Student: The target is an antibiotic biosynthesis monooxygenase from Bacteroidota.

Target sequence: MIVRIVKMKFKEEHSSRFIEIYKTVKPFILKCKGCIAVNLLIDVNDSRVMSTISEWETENDLNQYRDSELFGITWSEVKQLFEDKPQANSYNKLESSL

Starting minibinder: DLFNNDDSSLSSEEFQRYLKQFFSGVRAMLANGYTAEQMERYFEKQDNPYIRRLFLPFRRVGLFRRMVRLFADRLNAASDSQKQ

A model of the two together, with the target as the first chain:
């Protein structure tokens, strides 16, 4: 099981637009092969800072999503909203989620 | 949320077929000279409910126009200078 965390910082005027895009595409992402969960976290101290946490059955499933048209279209729009370059890391999950 | 039904019988493969059909349809109309506005009018009147369920959210958040632009850019790159 793979967990991917993407930390993003948005321009202040674009935070609500990202949330709107996220809510729209989340159902589509959840239907991708091997997608287990997708959640959005907002930093308690700075609402411009957000992280998506996604869970995937395999690394190949995550890579296929990231190579998909759905991802490419979404990312092309989302990258215009960033204040800073996002940071992303993928992890092997040591313990299974509930 | 038209797509957020928890339907455990709907497979990832069925959903991917819908996405592929939607993307292929946009590429085909682009190749035949349709503008993004003409495509929007076509999809708004589409009787096929799965196409409308993909199209309407994409248009609402600006992803439809983004997709058309990306597909057009790729089409021009393929005709002008190609990596393959």
């Amino acid at each position: 099981m793979i967990v991917r965390i993407v930390k993003m910082k948005f321009k202040e005027e674009h935070s609500s637009r990202f949330i709107e895009i996220y809510k729209t595409v989340k159902p589509f992402i959840l239907k991708c092969k091997g997608c287990i969960a997708v959640n959005l976290l907002i930093d308690v101290n700075d609402s411009r800072v957000m992280s998506t946490i996604s869970e995937w059955e395999t690394e190949n499933d995550l890579n296929q999503y990231r190579d998909s048209e759905l991802f490419g279209i979404t990312w092309s729009e989302v990258k215009q909203l960033f204040e800073d370059k996002p940071q992303a890391n993928s992890y092997n999950k040591l313990e299974s989620s509930l | 949320d038209l797509f957020n039904n928890d339907d455990s019988s709907l497979s990832s493969e069925e959903f991917q077929r819908y996405l592929k059909q939607f993307f292929s349809g946009v590429r085909a109309m682009l190749a035949n000279g349709y503008t993004a506005e003409q495509m929007e009018r076509y999809f708004e009147k589409q009787d096929n409910p799965y196409i409308r369920r993909l199209f309407l959210p994409f248009r609402r958040v600006g992803l439809f126009r983004r997709m058309v632009r990306l597909f057009a850019d790729r089409l021009n790159a393929a005709s002008d200078s190609q990596k393959q």

Every structure and effect here comes from computational prediction rather than measurement.

What does F15V do in the binder?

Tutor: Predicted affinity is higher, so the change enters the working design. In helix 1, F15 lay against the target's F28 and K31; the smaller valine keeps only K31. Binder L19 now meets F28 and binder F23 reaches target L70, although P57 and F58 give up some packing. Removing the ring may let helix 1 settle more comfortably.

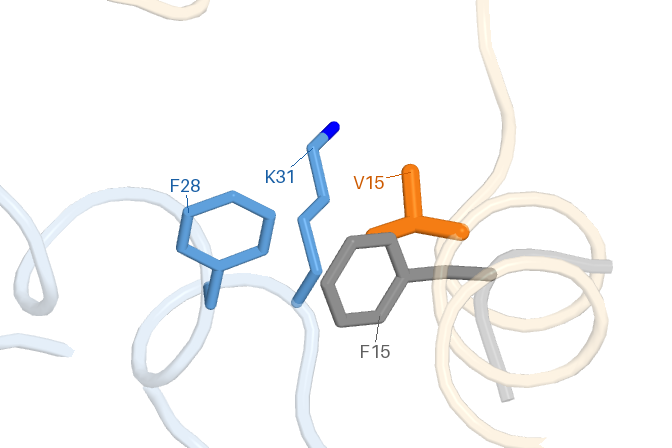
F15V beside target F28 and K31, with the old side chain gray, the new one orange and target residues blue. Dashes in these pictures mark polar contacts in a single prediction; the description keeps to bonds found in a majority of the models.

Student: What about L54H+L63A+R66I?

Tutor: The calculation strongly disfavors it and finds no reliable binding pose. L54, in helix 3, covered target F28. In helix 4, L63 touched target I73 and E77, while R66 formed a salt bridge with E77 and a hydrogen bond with Q80. Nonpolar cover and charge pairing are altered together, so no single change can be blamed.

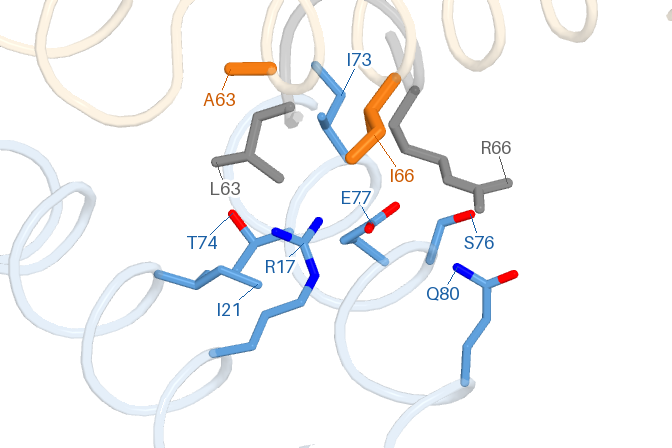
R66I and L63A overlaid on the earlier pose, near target I73, S76, E77 and Q80.

Student: And L2I+R60N+F71V?

Tutor: Predicted affinity is much lower. L2, in the binder's opening loop, rested on target P27 and F28, and F71, in helix 4, on E69 and I73. R60 only grazed target T24. None of the replacements holds a stable contact. The lost packing is a plausible cause, though R60N could also contribute.

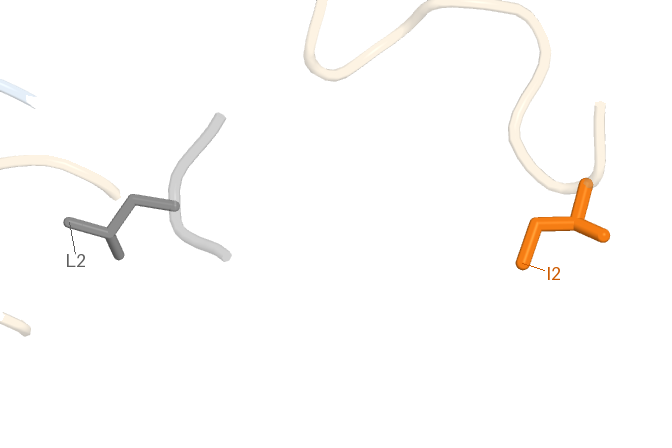
L2I with the old binder overlaid on the new pose, and no target residue close enough to show.

Student: How does F58L+G62N+R66Q fare?

Tutor: It is predicted to be very harmful, leaving no dependable pose. Binder F58 sat against target F28, and the loop residue G62 lay at the fringe of target R17 and E77. Glutamine cannot reproduce R66's salt bridge to E77, and asparagine may crowd the loop, but these effects cannot be separated here.

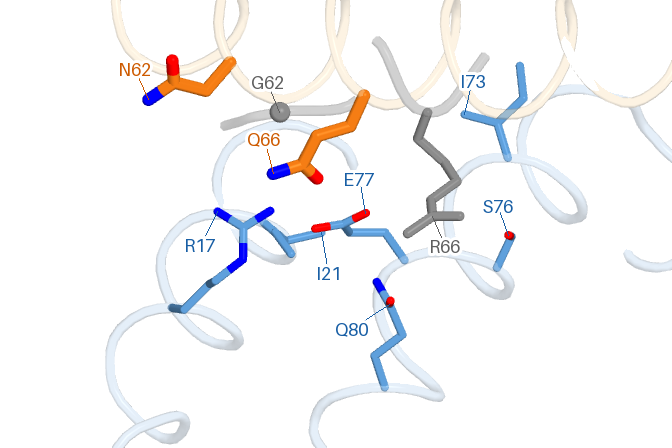
R66Q and G62N overlaid on the earlier pose, near target R17, I73, E77 and Q80.

Student: What happens with S12P+F23Y+L54I?

Tutor: The predicted effect is positive, and all three join the working design. P12 still leans on target K31, though serine's hydrogen bond to that backbone is gone. Y23 stays against target E69 and I73, trading packing on L70 for a hydrogen bond to its backbone. I54 covers target F28 as leucine did. The new bond might help, as might proline stiffening the start of helix 1, but neither is tested alone.

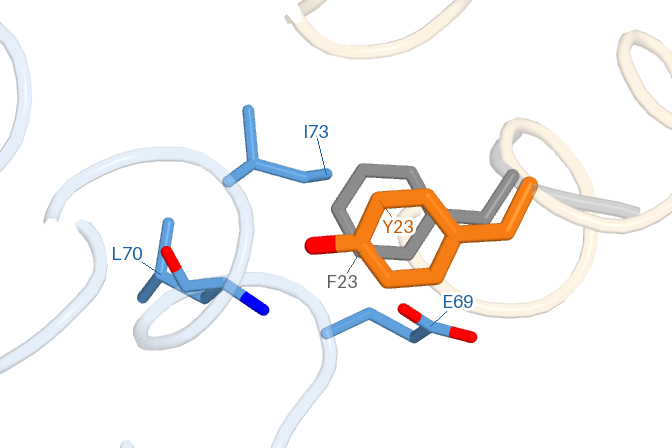
F23Y beside target E69, L70 and I73.

Student: What does L63I+R66F+R74W give?

Tutor: Far lower predicted affinity, with no trustworthy pose. The helix 4 arginines R66 and R74 paired with target E77 and E69, respectively, and aromatic rings cannot supply that charge. Isoleucine also reshapes the side chain facing target I73, so the arginines may not be the whole story.

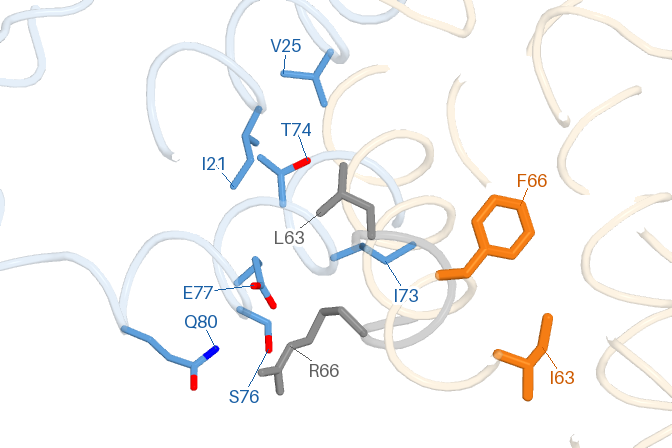
R66F and L63I overlaid on the earlier pose, near target I73, S76, E77 and Q80.

Student: And R59K?

Tutor: It is predicted to be harmless, without a gain, so R59 stays. Neither side chain makes lasting contact with the target from this spot in helix 3, and the positive charge is preserved.

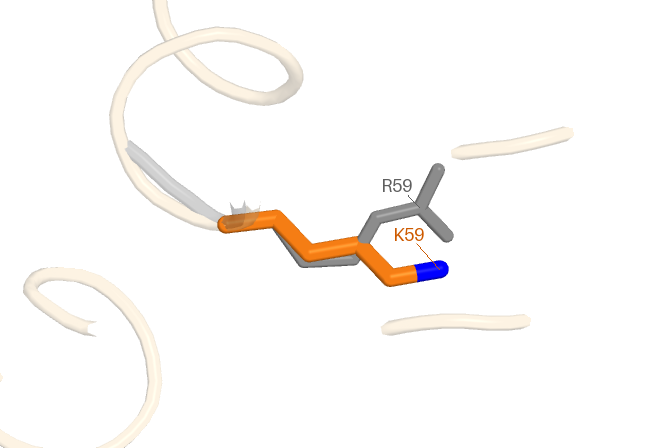
R59K, with no target residue close enough to show.

Student: What about its neighbor, with R60G?

Tutor: The predicted effect is strongly negative, and the pose becomes uncertain. R60 merely brushed target T24, so contacts do not explain this. Glycine's flexibility may destabilize helix 3, just before binder V61, which meets target R17, E20 and T24.

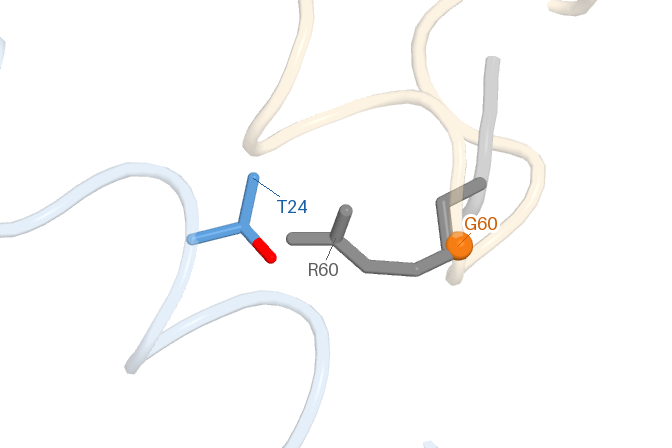
R60G overlaid on the earlier pose, beside target T24.

Student: How does D7Q+Y23D+F71R do?

Tutor: It is heavily disfavored by the calculation. Binder position 7 stays clear of the target. Aspartate at 23 gives up tyrosine's packing and hydrogen bond and puts a negative charge beside target E69. R71 does form a salt bridge with E69, but binder R27 loses its own, and binder Q16 and L19 let go of target K31 and F28. Repulsion and lost packing probably outweigh the new pair.

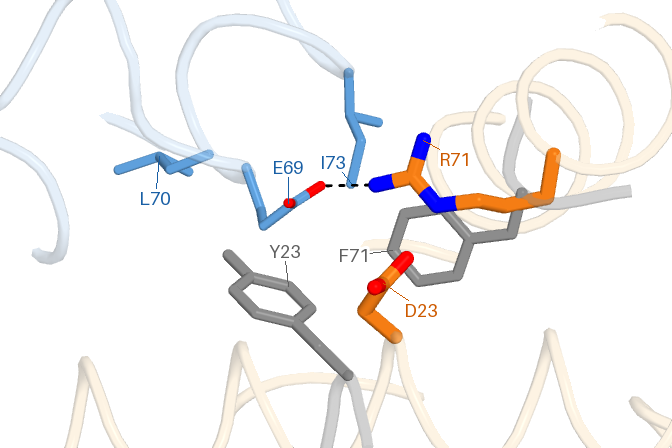
Y23D and F71R near target E69, L70 and I73.

Student: What does L63V do on its own?

Tutor: Predicted affinity is much lower. Leucine nestled against target I73 and E77, whereas valine scarcely reaches I73, and binder R66 loses its packing there too. Valine is shorter and branches next to the backbone, so nonpolar character alone seems insufficient: this position appears to need leucine's reach and shape.

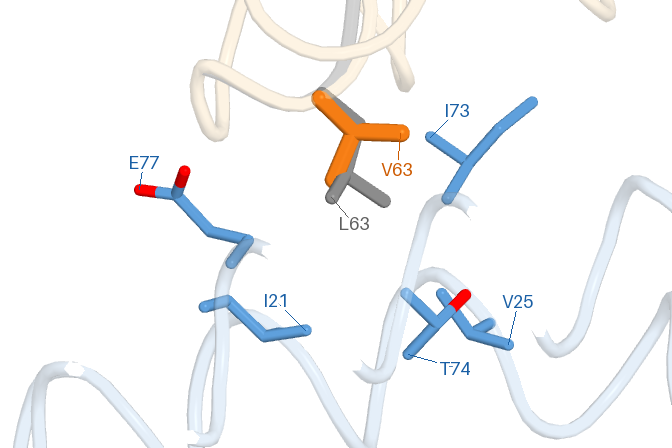
L63V among target I21, V25, I73, T74 and E77.

Student: And P12S+Y23F+R27F?

Tutor: The predicted effect is about neutral, and the working design stands. S12 still touches target K31, and F23 packs against E69, L70 and I73 without the hydrogen bond. F27 drops the salt bridge to E69, while binder Q16 picks up target C32. P12, Y23 and R27 all look dispensable in this combination. That hints at I54 as a source of the earlier gain, though compensation is possible.

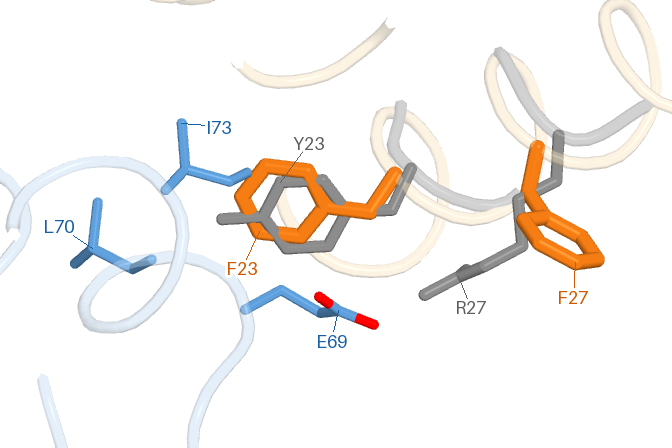
Y23F and R27F near target E69, L70 and I73.

Student: What about L70I in the binder?

Tutor: Predicted affinity is essentially unchanged, so leucine remains. Both side chains reach target I73 from helix 4, and binder L2 now touches target F28. This position seems to accept either nonpolar shape.

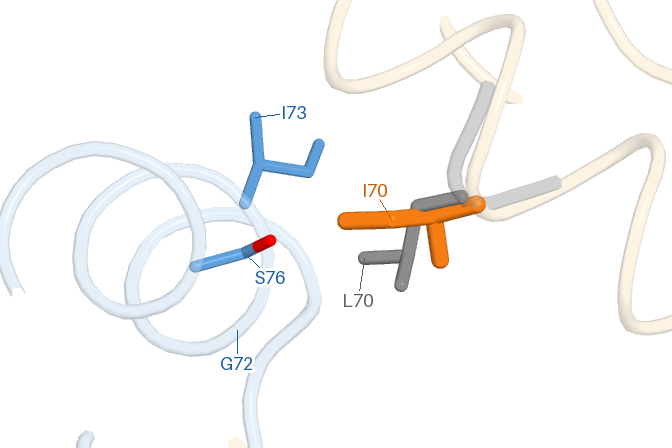
Binder L70I beside target G72, I73 and S76.

Student: How about L19M?

Tutor: The calculation neither favors nor disfavors it, and it is not kept. Methionine lies against target F28 just as leucine did, and binder L2 again joins in. A flexible nonpolar chain appears to cover the ring equally well.

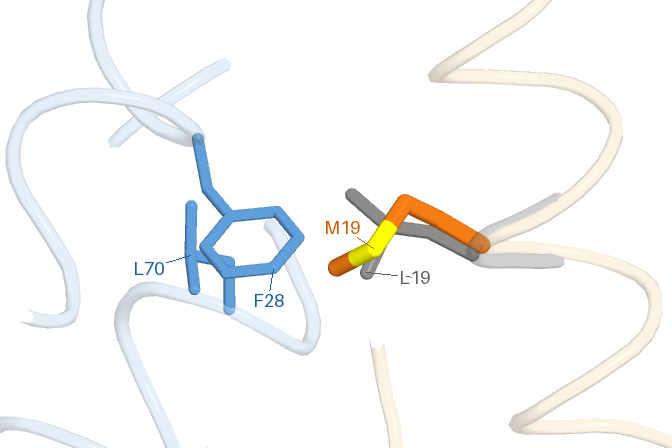
L19M beside target F28 and L70.

Student: What comes of Y23F+P57N+R60K?

Tutor: The set is predicted to be harmless but no better, and is left out. F23 again swaps the hydrogen bond for packing on target L70. N57 rests against target T24 and F28, where proline only skimmed T24, and K60 lightly touches E20 and T24. Binder Q16 and F58 also gain packing, with no net benefit. Lysine may be tolerated at 60 because, like arginine, it suits a helix better than glycine or asparagine.

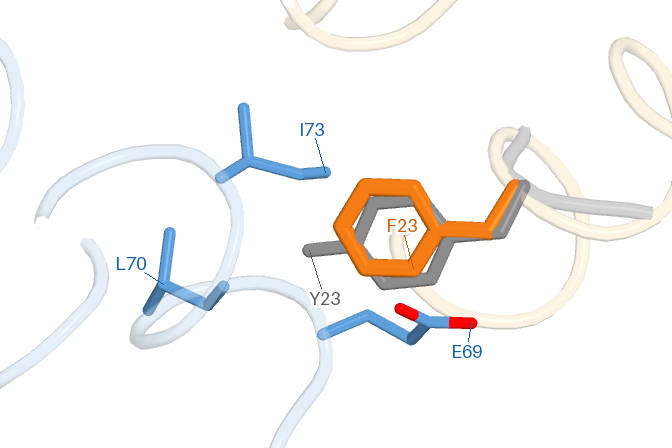
Y23F beside target E69, L70 and I73.

Student: And F58L alone?

Tutor: Predicted affinity holds about level, and F58 is retained. Leucine hardly reaches target F28 and binder Y23 slips off target I73, while binder F3 gains contact with K31. The ring at 58 seems optional. This points toward G62N or R66Q in the earlier trial containing F58L, although the working design has changed since.

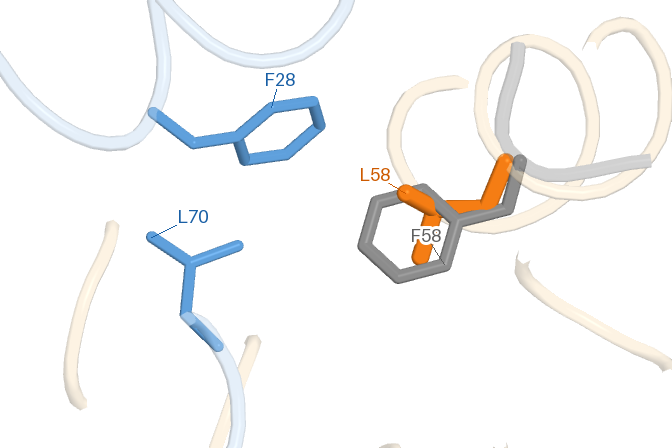
F58L beside target F28 and L70.

Student: What does Y23H+L63M+R74E do?

Tutor: Its predicted effect is sharply negative, with no convincing pose. R74E turns a salt-bridge partner of target E69 into a like charge. Histidine is smaller and more polar than the tyrosine that lay on target E69 and I73, and methionine alters the sensitive position 63. Any of these could contribute.

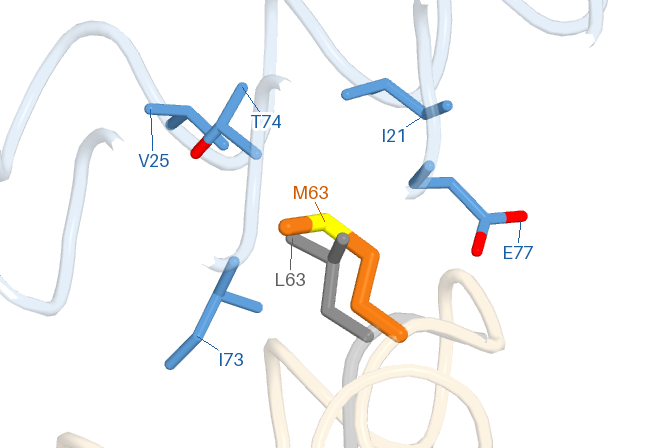
L63M among target I21, V25, I73, T74 and E77.

Student: How does D7R fare?

Tutor: It is predicted to be harmless, with no advantage, so D7 stays. Neither residue engages the target from the opening loop, which probably explains why reversing the charge matters so little.

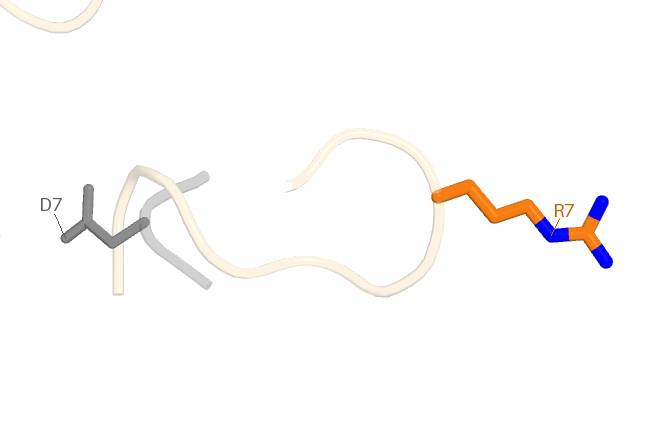
D7R with the old binder overlaid on the new pose, and no target residue close enough to show.

Student: And L19R+F58L+L70Q?

Tutor: The calculation strongly disfavors this set and cannot place it reliably. Binder L19 and F58 covered target F28, and binder L70 covered target I73. Since F58L alone is tolerated, suspicion falls on the charged and polar replacements facing those hydrophobic residues, perhaps made worse by losing the ring.

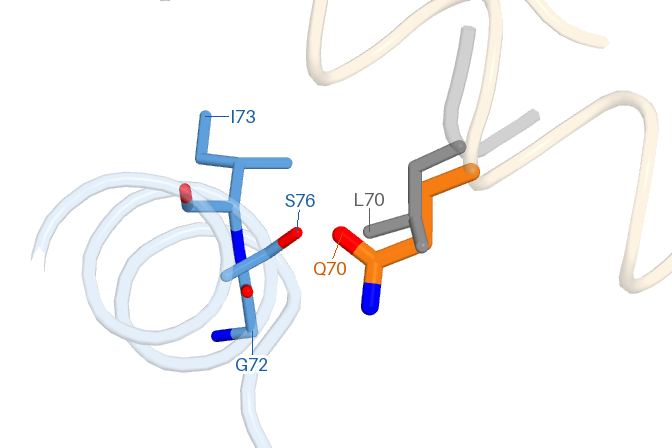
Binder L70Q beside target G72, I73 and S76.

Student: What about D1G?

Tutor: Predicted affinity is about the same, so the change is not adopted. The binder's first residue has no persistent target contact in either form. Binder V61 gains packing on target I21, without evident benefit.

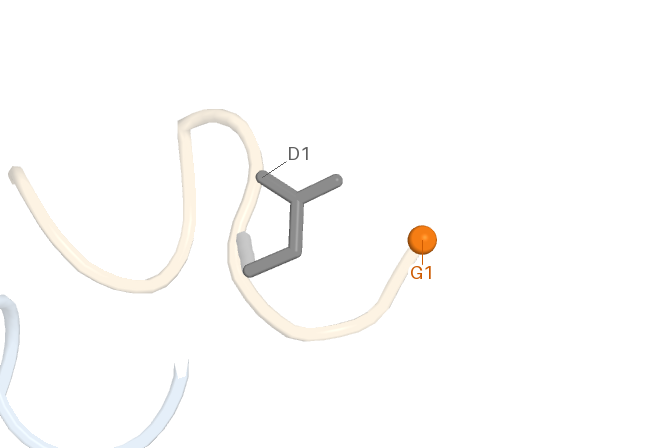
D1G with the old binder overlaid on the new pose, and no target residue close enough to show.

Student: Which design comes out best overall?

Tutor: The one carrying S12P+F15V+F23Y+L54I. Its predicted affinity is higher than the starting design's, and its interface is modelled with confidence.

Final sequence: DLFNNDDSSLSPEEVQRYLKQFYSGVRAMLANGYTAEQMERYFEKQDNPYIRRIFLPFRRVGLFRRMVRLFADRLNAASDSQKQ

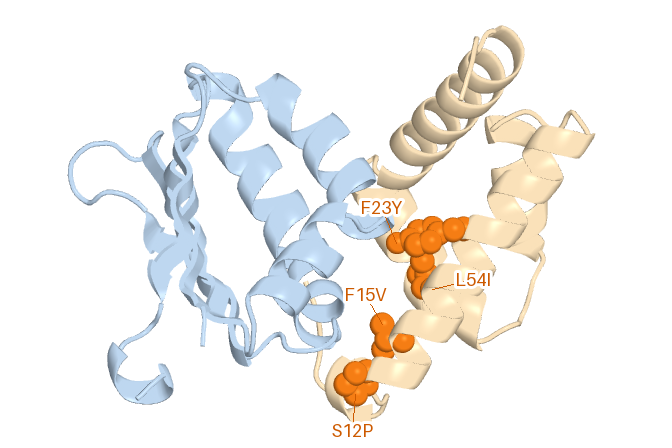
The final complex, with the target pale blue, the binder pale orange and side chains differing from the start as orange spheres.

Student: What does this target want from a binder?

Tutor: The predictions favor nonpolar cover over target F28 and I73, bordered by positive charges that meet target E69 and E77.

Around F28, binder positions 19, 54 and 58 supply the cover, with methionine tolerated at 19 and leucine at 58. Beside target K31, valine is favored over phenylalanine at binder position 15. Binder V61 holds the edge formed by target R17, E20 and T24.

Around I73, the clearest preference is leucine at binder position 63: valine alone is very harmful in the calculation, and every combination replacing that leucine fares badly. Binder position 23 suits tyrosine or phenylalanine, and 70 leucine or isoleucine, with M67 and F71 completing the surface.

The predictions also favor keeping binder R66 opposite E77 and R74 opposite E69, though that evidence comes only from combined changes; R27 appears less important. They argue against glycine at binder position 60 and, more tentatively, against acidic residues near target E69 or polar replacements at binder positions 19 and 70. The changes tried alone at binder positions 1, 7 and 59, away from the target, make little predicted difference.